Substitutions in a minibinder against a DUF4303 protein

The starting design is a helical minibinder of 64 residues that finds no well-defined seat on its target, a DUF4303 domain-containing protein from Paenibacillaceae.

Target sequence: MEHFFEIFQKQMVDALRADCTELIKHIGAERLYAVALVTDSDAGTVYLGMNTEESLQRRVEYYNREMDGGYSSDHPTLRWMPDEWGYSDSDLGRSRLVEVSNMLLNREDYSDESRAAFYEAATQALQKLDEEGVFASIPRSSLTLFVSVTDDDEAEQVEDYSAKRLNPEEVYQQFAERFDGIEDAEE

Starting binder: MSVEDMSARELYRAVSGYLRRYRERTGRPFLSALDAVREIEESGSVDPEDLDFVELARALQRRR

Predicted complex (target, then binder):
């Protein structure tokens, strides 16, 4: 476990650096506002998601056309659920993260400790890229980094904890409050 | 639990979890919730999990 993630973390950082660099080039002039490493509740796979204000707006327009309107760029489902985002490492002709995800999937240890080690490795990888300046062209007050996890008792804790570690306080506070407005809605 | 009793966070997690499993099953990364709902409805699925997802996704969408 500990030896696996020492090797894994280095390989994830290298793959993530390459894929983030290429994906940012692919995005071009669009305003990147979110980057996430996305996994499942077993921490069995990982992919890279990114979203821009322009892609978000296109998604908002799509939902408003196909539903009875009422969507905005602030709707947390569209803004913060990576499953709805416009960009991922799958948009690259040769994603390096795919091989890292297969290495993760084929590991021997799927204990709770192994899952926690993955969340830590993913958080540290994003932190290292930020420190290296991979995101330097993006205004930092406009960019949120986090680890996204589906489905389980710990999912919100992982997302919020990673966001708190990875972002300036003001950015984290907006992320932490992402659901507050819609939880007050009556139906 | 009825969708009316679920918080926005609970709805978000349930929708996200289903989408990830659906994408894995179908081999289509980055399929939107709206697209998945349409595919389920067009296929005429009677699978309880699919029907629950449609209800959850629409409940989340109604939250503005």
């Amino acid at each position: 476990m500990e030896h696996f993630f020492e090797i894994f973390q280095k390989q994830m950082v290298d793959a993530l650096r390459a894929d983030c660099t290429e994906l940012i080039k692919h995005i071009g002039a669009e305003r990147l506002y979110a980057v996430a490493l996305v996994t499942d509740s077993d921490a069995g796979t990982v992919y890279l998601g990114m979203n821009t204000e322009e892609s978000l707006q296109r998604r908002v327009e799509y939902y408003n056309r196909e539903m009875d309107g009422g969507y905005s760029s602030d709707h947390p489902t569209l803004r913060w659920m990576p499953d709805e985002w416009g960009y991922s490492d799958s948009d690259l002709g040769r994603s390096r993260l795919v091989e890292v995800s297969n290495m993760l999937l084929n590991r021997e240890d799927y204990s709770d400790e192994s899952r926690a080690a993955f969340y830590e490795a993913a958080t540290q990888a994003l932190q290292k890229l930020d420190e290296e300046g991979v995101f330097a062209s993006i205004p930092r007050s406009s960019l949120t980094l986090f680890v996204s996890v589906t489905d389980d008792d710990e999912a919100e804790q992982v997302e919020d904890y990673s966001a708190k570690r990875l972002n300036p306080e003001e950015v984290y506070q907006q992320f932490a409050e992402r659901f507050d407005g819609i939880e007050d809605a009556e139906e | 639990m009825s969708v009316e009793d679920m918080s926005a966070r609970e709805l978000y997690r349930a929708v996200s979890g289903y989408l990830r499993r659906y994408r894995e099953r179908t081999g289509r990364p980055f399929l939107s919730a709206l697209d998945a709902v349409r595919e389920i409805e067009e296929s005429g699925s009677v699978d309880p999990e699919d029907l629950d997802f449609v209800e959850l996704a629409r409940a989340l969408q109604r939250r503005r």

Every structure and every verdict on binding here comes from computation, not measurement. Each mutant is made from the current lead, meaning the best design so far, and is compared with it.

1. If we introduce Gln61→Phe in the binder's third helix, should we expect an improvement? Yes, binding is predicted to improve. The binder now settles into a definite position, with Phe61 against the target's Tyr63, Tyr71 and Thr77 and its backbone hydrogen-bonded to Tyr71. An aromatic ring probably anchors it in this tyrosine-rich patch better than a flexible, polar glutamine can. This mutant becomes the current lead.

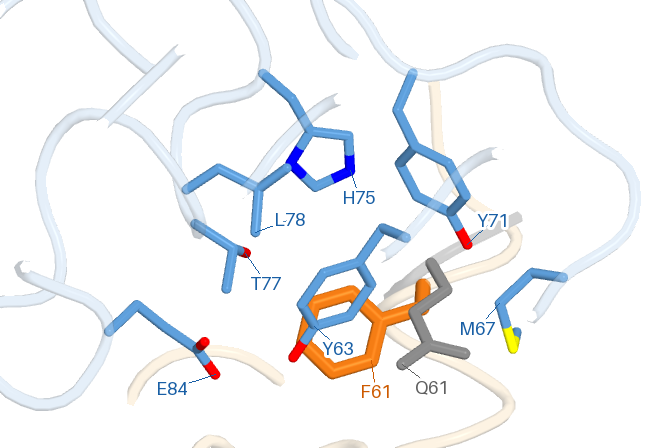
Gln61→Phe, with the old side chain in gray, the new one in orange, and target residues including Tyr63, Tyr71 and Thr77 in blue. These views use one predicted model apiece and draw its polar contacts as dashes; the description keeps to bonds found in a majority of the models.

2. Is Glu4→His, in the binder's opening loop, beneficial, detrimental or neutral? It is predicted to be detrimental. Glu4 has no lasting contact with the target, and histidine only grazes the target's Glu186. Elsewhere, binder Ser32 loses its packing against target Tyr63. These small changes do not clearly explain the decline. Glu4 stays.

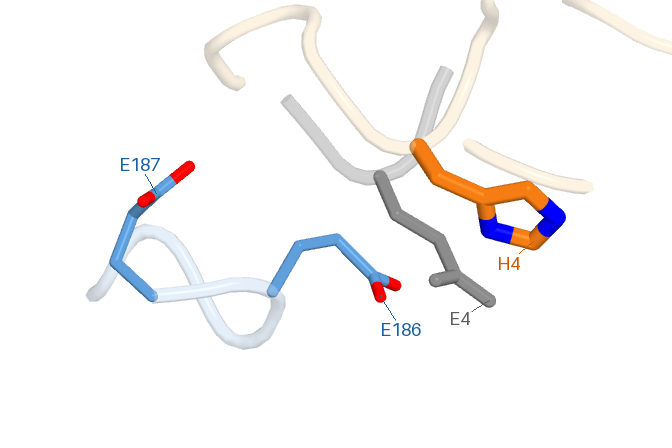
Glu4→His, shown with target Glu186 and Glu187.

3. Does Arg20→Phe, in the binder's first helix, weaken or strengthen the association? It strengthens the modelled association. Arginine lies against target Thr39, Asp40, Tyr47 and Thr150, hydrogen-bonding to Thr45 and to the backbone of Val38 and Thr39. Phenylalanine gives up those bonds but covers the same surface and also presses against Val38. Binder Arg23 meanwhile trades a salt bridge with target Asp83 for contact with Tyr47. The site appears to value a flat, nonpolar face above arginine's hydrogen bonds. Phe20 is kept.

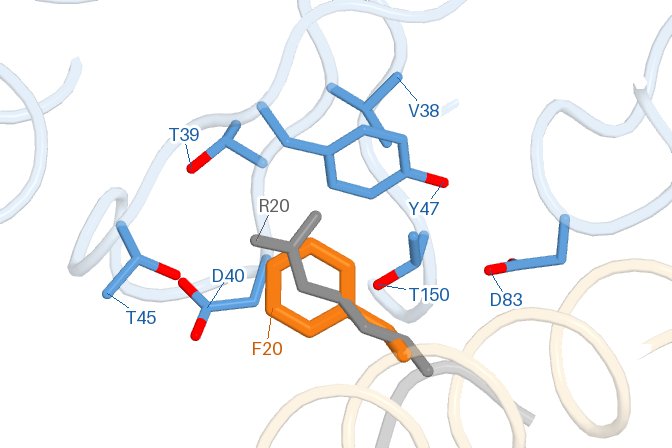
Arg20→Phe among target Val38, Thr39, Asp40, Tyr47 and Thr150.

4. Does Arg9→Ala, also in the first helix, leave binding better or worse than in the current lead? Far worse, by prediction. Alanine still touches target Phe179 but cannot form arginine's salt bridge with Glu156. Binder Arg13 picks up a bridge to that glutamate, evidently without making good the loss. This suggests that the long, positive side chain matters at position 9 itself. Arg9 stays.

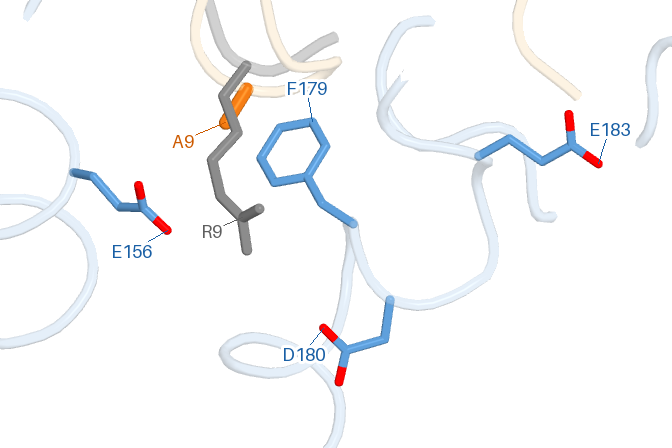
Arg9→Ala beside target Glu156 and Phe179.

5. Does the Arg9→His mutant show enhanced affinity over the current lead? No, predicted affinity is greatly diminished. Histidine rests against target Glu156 and Phe179, and a hydrogen bond to Glu156 replaces the salt bridge. Being shorter and mostly uncharged, it seems a poor substitute for arginine on this acidic surface, even when it reaches the same partners. The mutant is set aside.

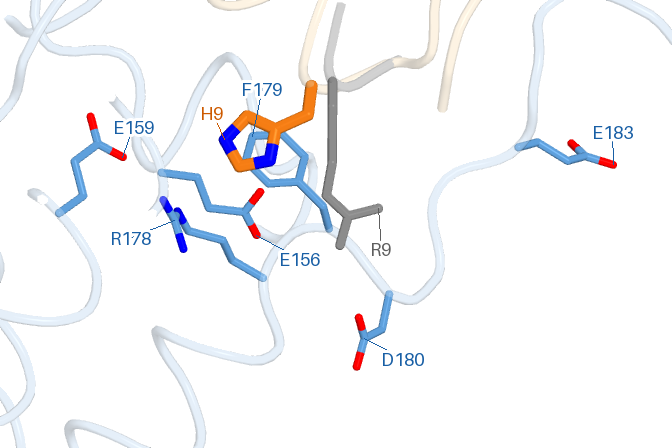
Arg9→His with target Glu156, Glu159, Arg178 and Phe179.

6. If we introduce Ser32→Lys in a binder loop together with Leu34→Phe in the second helix, should we expect an improvement? No, expect a steep decline. Where serine only skims the target, lysine lies along its Arg59 and Glu84 and hydrogen-bonds to the Trp85 backbone. Phenylalanine keeps leucine's target neighbors, Tyr62, Tyr63, Glu66 and Met67, but loses the backbone hydrogen bond to Tyr63. Binder Tyr12, Arg13 and Ser16 also lose contacts. The bulkier ring may shift the binder, or lysine may sit poorly beside a positive arginine, but the two effects cannot be separated. Neither substitution is kept.

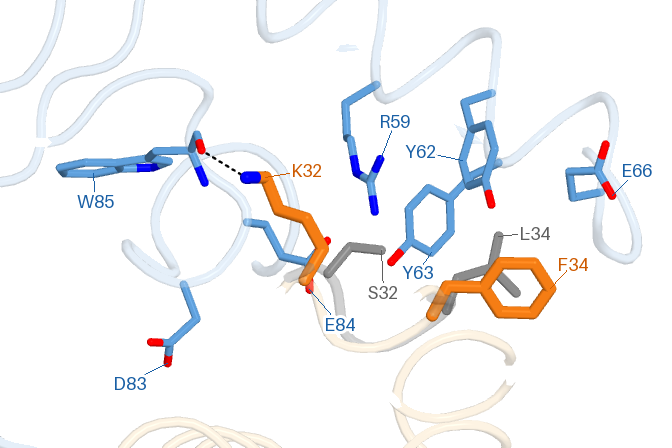
Ser32→Lys and Leu34→Phe with target Arg59, Tyr62, Tyr63, Glu66, Glu84 and Trp85.

7. Which word fits Glu24→Tyr in the first helix combined with Arg62→Gln in the third: beneficial, detrimental or neutral? Neutral, as computed. Tyrosine removes a negative charge close to target Asp40, but exchanges a hydrogen bond to Thr45 for simple packing, so gain and loss may cancel. Binder position 62 stays peripheral, brushing target Glu186 before and Tyr71 after. The current lead is unchanged.

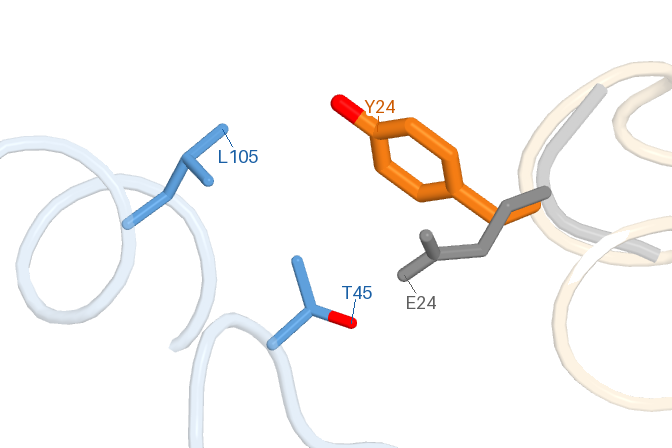
Glu24→Tyr with target Thr45 and Leu105.

8. Does Ala33→Val, in the second helix, weaken or strengthen the association? It is predicted to strengthen it. Valine keeps the backbone hydrogen bond to target Glu84 and adds packing against that residue. The binder's first helix adjusts too: Tyr12 reaches target Pro76, and Ser16 and Gly17 bond to the backbone of target Thr150, while binder Val15 and Phe20 give up some contact. The slightly larger side chain plausibly fills space that alanine leaves open. Val33 joins the current lead.

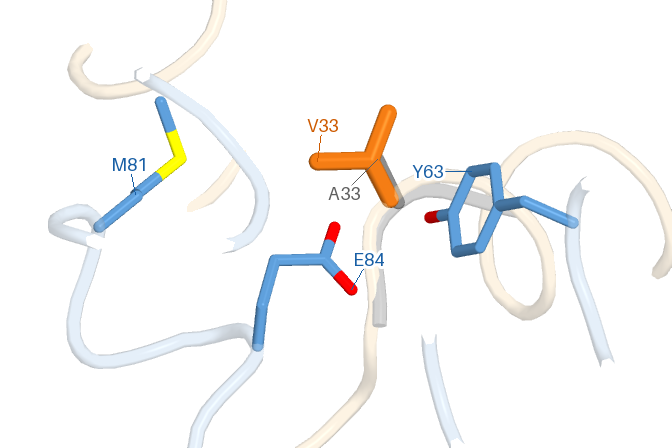
Ala33→Val with target Tyr63, Met81 and Glu84.

9. Is binding better or worse with Phe30→Met, in the loop after the first helix? Neither; predicted binding is about equal. Phenylalanine leans on target Tyr47 and Ser90, whereas methionine meets Ser88. Farther off, binder Arg63 swaps a salt bridge with target Glu186 for contact with Asp184. The loop apparently does not depend on its aromatic ring, but the substitution is not adopted.

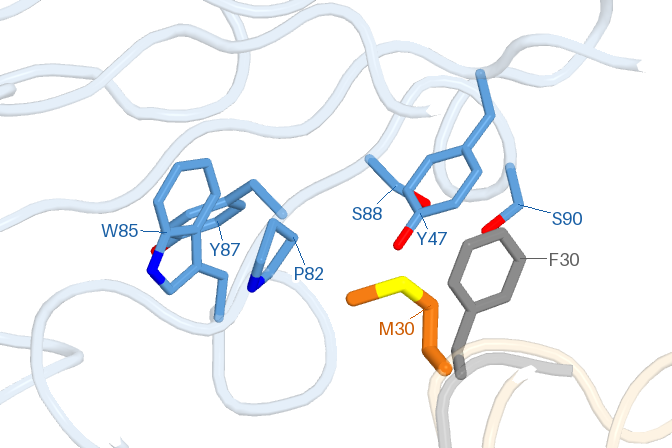
Phe30→Met with target Tyr47, Ser88 and Ser90.

10. Does pairing Phe30→His with Leu60→Tyr, in the third helix, enhance affinity? No, computed affinity falls sharply. Histidine leaves target Tyr47 and Ser90 and hydrogen-bonds to Ser88, Asp91 and the Gly86 backbone. Tyrosine keeps leucine's contact with target Thr77 and adds a hydrogen bond to Glu84. However, binder Tyr12 loses its contact with target Pro76 and its bond to the Met81 backbone. New hydrogen bonds may not repay the cost of taking polar groups out of water and disturbing the first helix. Neither substitution can be blamed alone, and both are dropped.

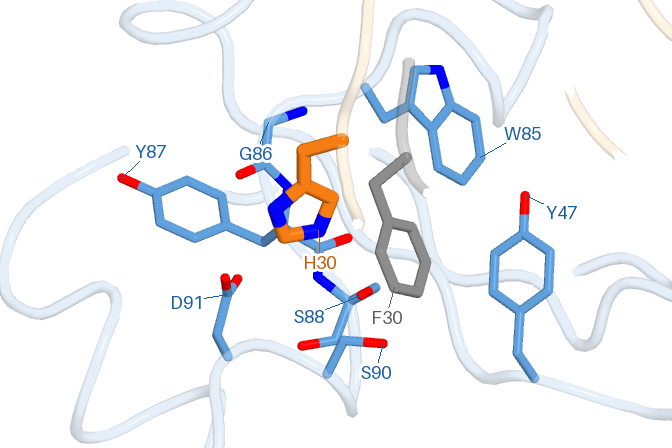
Phe30→His with target Tyr47, Gly86, Ser88, Ser90 and Asp91.

11. If we introduce Leu34→Arg, should we expect the binder to improve? No, expect a decline. Arginine preserves leucine's contacts with target Tyr62, Tyr63, Glu66 and Met67 and adds a salt bridge to Glu66. Yet binder Arg38 stops packing against that glutamate, and binder Arg63 loses its bridge to target Glu186. A compact hydrophobic side chain probably suits this tyrosine and methionine surface best, which would also fit the earlier mutant containing Phe34. Leu34 stays.

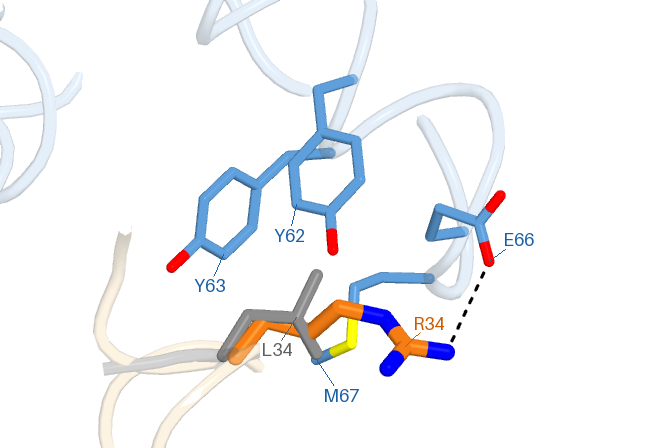
Leu34→Arg with target Tyr62, Tyr63, Glu66 and Met67.

12. Is Arg9→Thr together with Arg38→Met, in the second helix, beneficial, detrimental or neutral? The prediction is strongly detrimental. In the current lead, Arg9 forms salt bridges with target Glu156 and Glu183, while Arg38 bridges to target Glu66 and hydrogen-bonds to Tyr62. Without these arginines, the binder can no longer be placed reliably. The earlier results at position 9 suggest that losing Arg9 could account for much of this, leaving the share of Arg38 unknown. Both arginines remain.

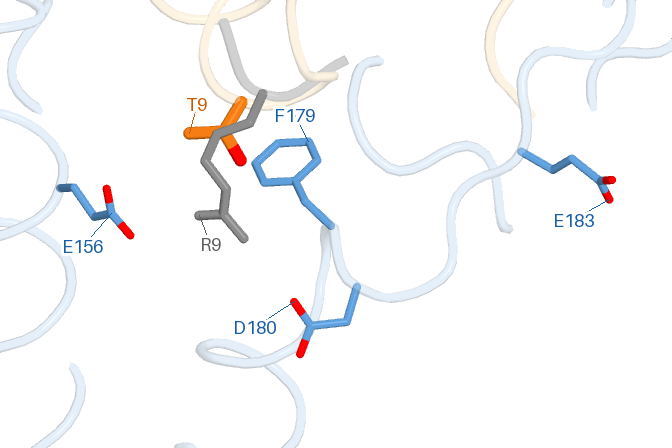
Arg9→Thr with target Glu156, Phe179 and Glu183.

13. Do Arg13→Tyr in the first helix and Phe30→Pro in the loop jointly weaken or strengthen the association? They strengthen it in the model. Arg13 bonds to the backbone of target Val149 and bridges to Glu159, but sits near the like charge of target Arg178. Tyrosine hydrogen-bonds to both Glu159 and Arg178 and spreads its ring over target Ala155, Glu156 and Phe179. Proline keeps the contact with target Tyr47 and exchanges Ser90 for Ser88. Relief of repulsion, broader packing or a stiffer loop could each help, so the credit belongs to the pair. Both enter the current lead.

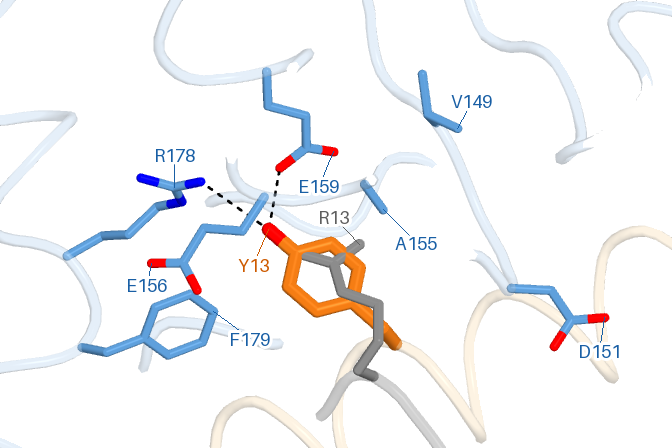
Arg13→Tyr with target Ala155, Glu156, Glu159, Arg178 and Phe179.

14. Does Leu60→Lys leave binding better or worse than in the current lead? Worse, according to the prediction. Lysine still lies against target Thr77 and gains a hydrogen bond to it, but binder Arg63 loses contacts with target His75 and Ile182, and binder Arg9 loses packing against target Glu156. As with Tyr60 earlier, an added hydrogen bond accompanies a decline, suggesting that a nonpolar side chain fits better. Leu60 stays.

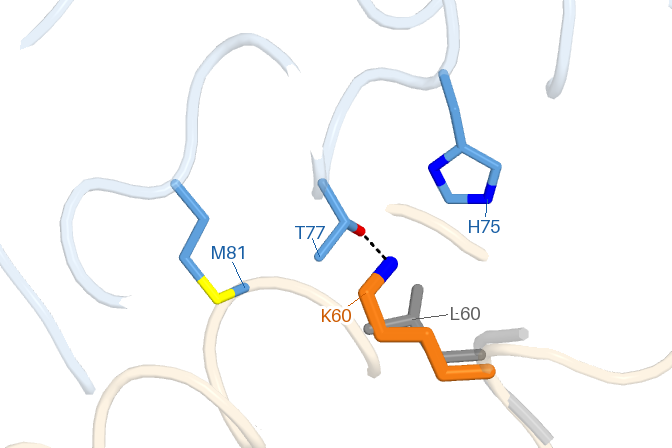
Leu60→Lys with target His75, Thr77 and Met81.

15. Does Arg64→Lys, at the binder's C-terminus, enhance affinity? No, predicted affinity is comparable. Arginine only brushes the target's tail around Ile182. Lysine instead forms a salt bridge with target Asp68, bonds to the Gly69 backbone and touches Gly70 and Tyr71. These contacts bring no clear gain, perhaps because a chain end is mobile and exposed. Arg64 stays.

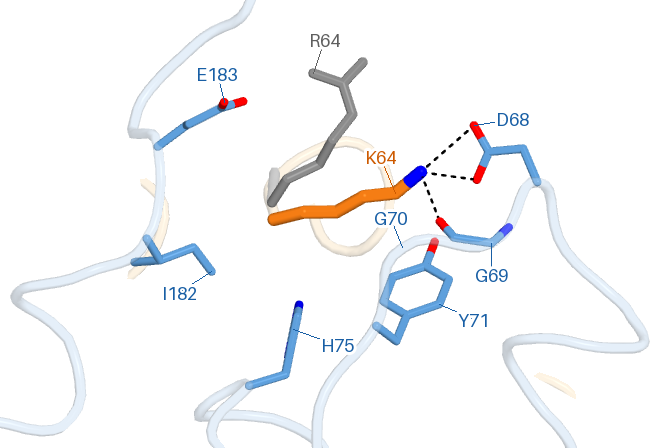
Arg64→Lys with target Asp68, Gly69, Gly70, Tyr71 and Ile182.

The best design overall is mutant 13, which carries Arg13→Tyr, Arg20→Phe, Phe30→Pro, Ala33→Val and Gln61→Phe. It is predicted to bind far better than the starting design, and its interface is modelled with confidence.

Final binder: MSVEDMSARELYYAVSGYLFRYRERTGRPPLSVLDAVREIEESGSVDPEDLDFVELARALFRRR

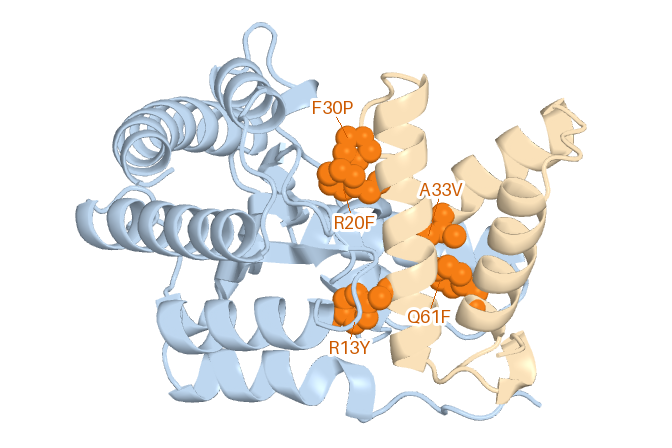
The whole final complex, with the target in pale blue, the binder in pale orange and the side chains that differ from the start as orange spheres.

Against this target, the predictions favor aromatic anchors at binder positions 61 and 20: one phenylalanine among target Tyr63, Tyr71, His75, Thr77 and Leu78, and another against target Val38, Tyr47 and Thr150. In the binder's first helix they strongly favor Arg9, paired with target Glu156, while binder Tyr12, never varied, covers target Pro76, Thr77, Met81 and Phe179. In the second helix they favor modest hydrophobic side chains, with Val33 beside target Glu84 and Leu34 on target Tyr62, Tyr63 and Met67. Binder Leu60 suits target Thr77, and binder Tyr13 and Pro30 are supported as a pair.

The predictions argue against replacing binder Arg9, putting histidine at position 4, or placing a positive charge at position 34 or 60. They also disfavor Lys32 with Phe34, and His30 with Tyr60. An extra hydrogen bond or salt bridge is not enough reason to accept a substitution here, especially when established contacts elsewhere are lost.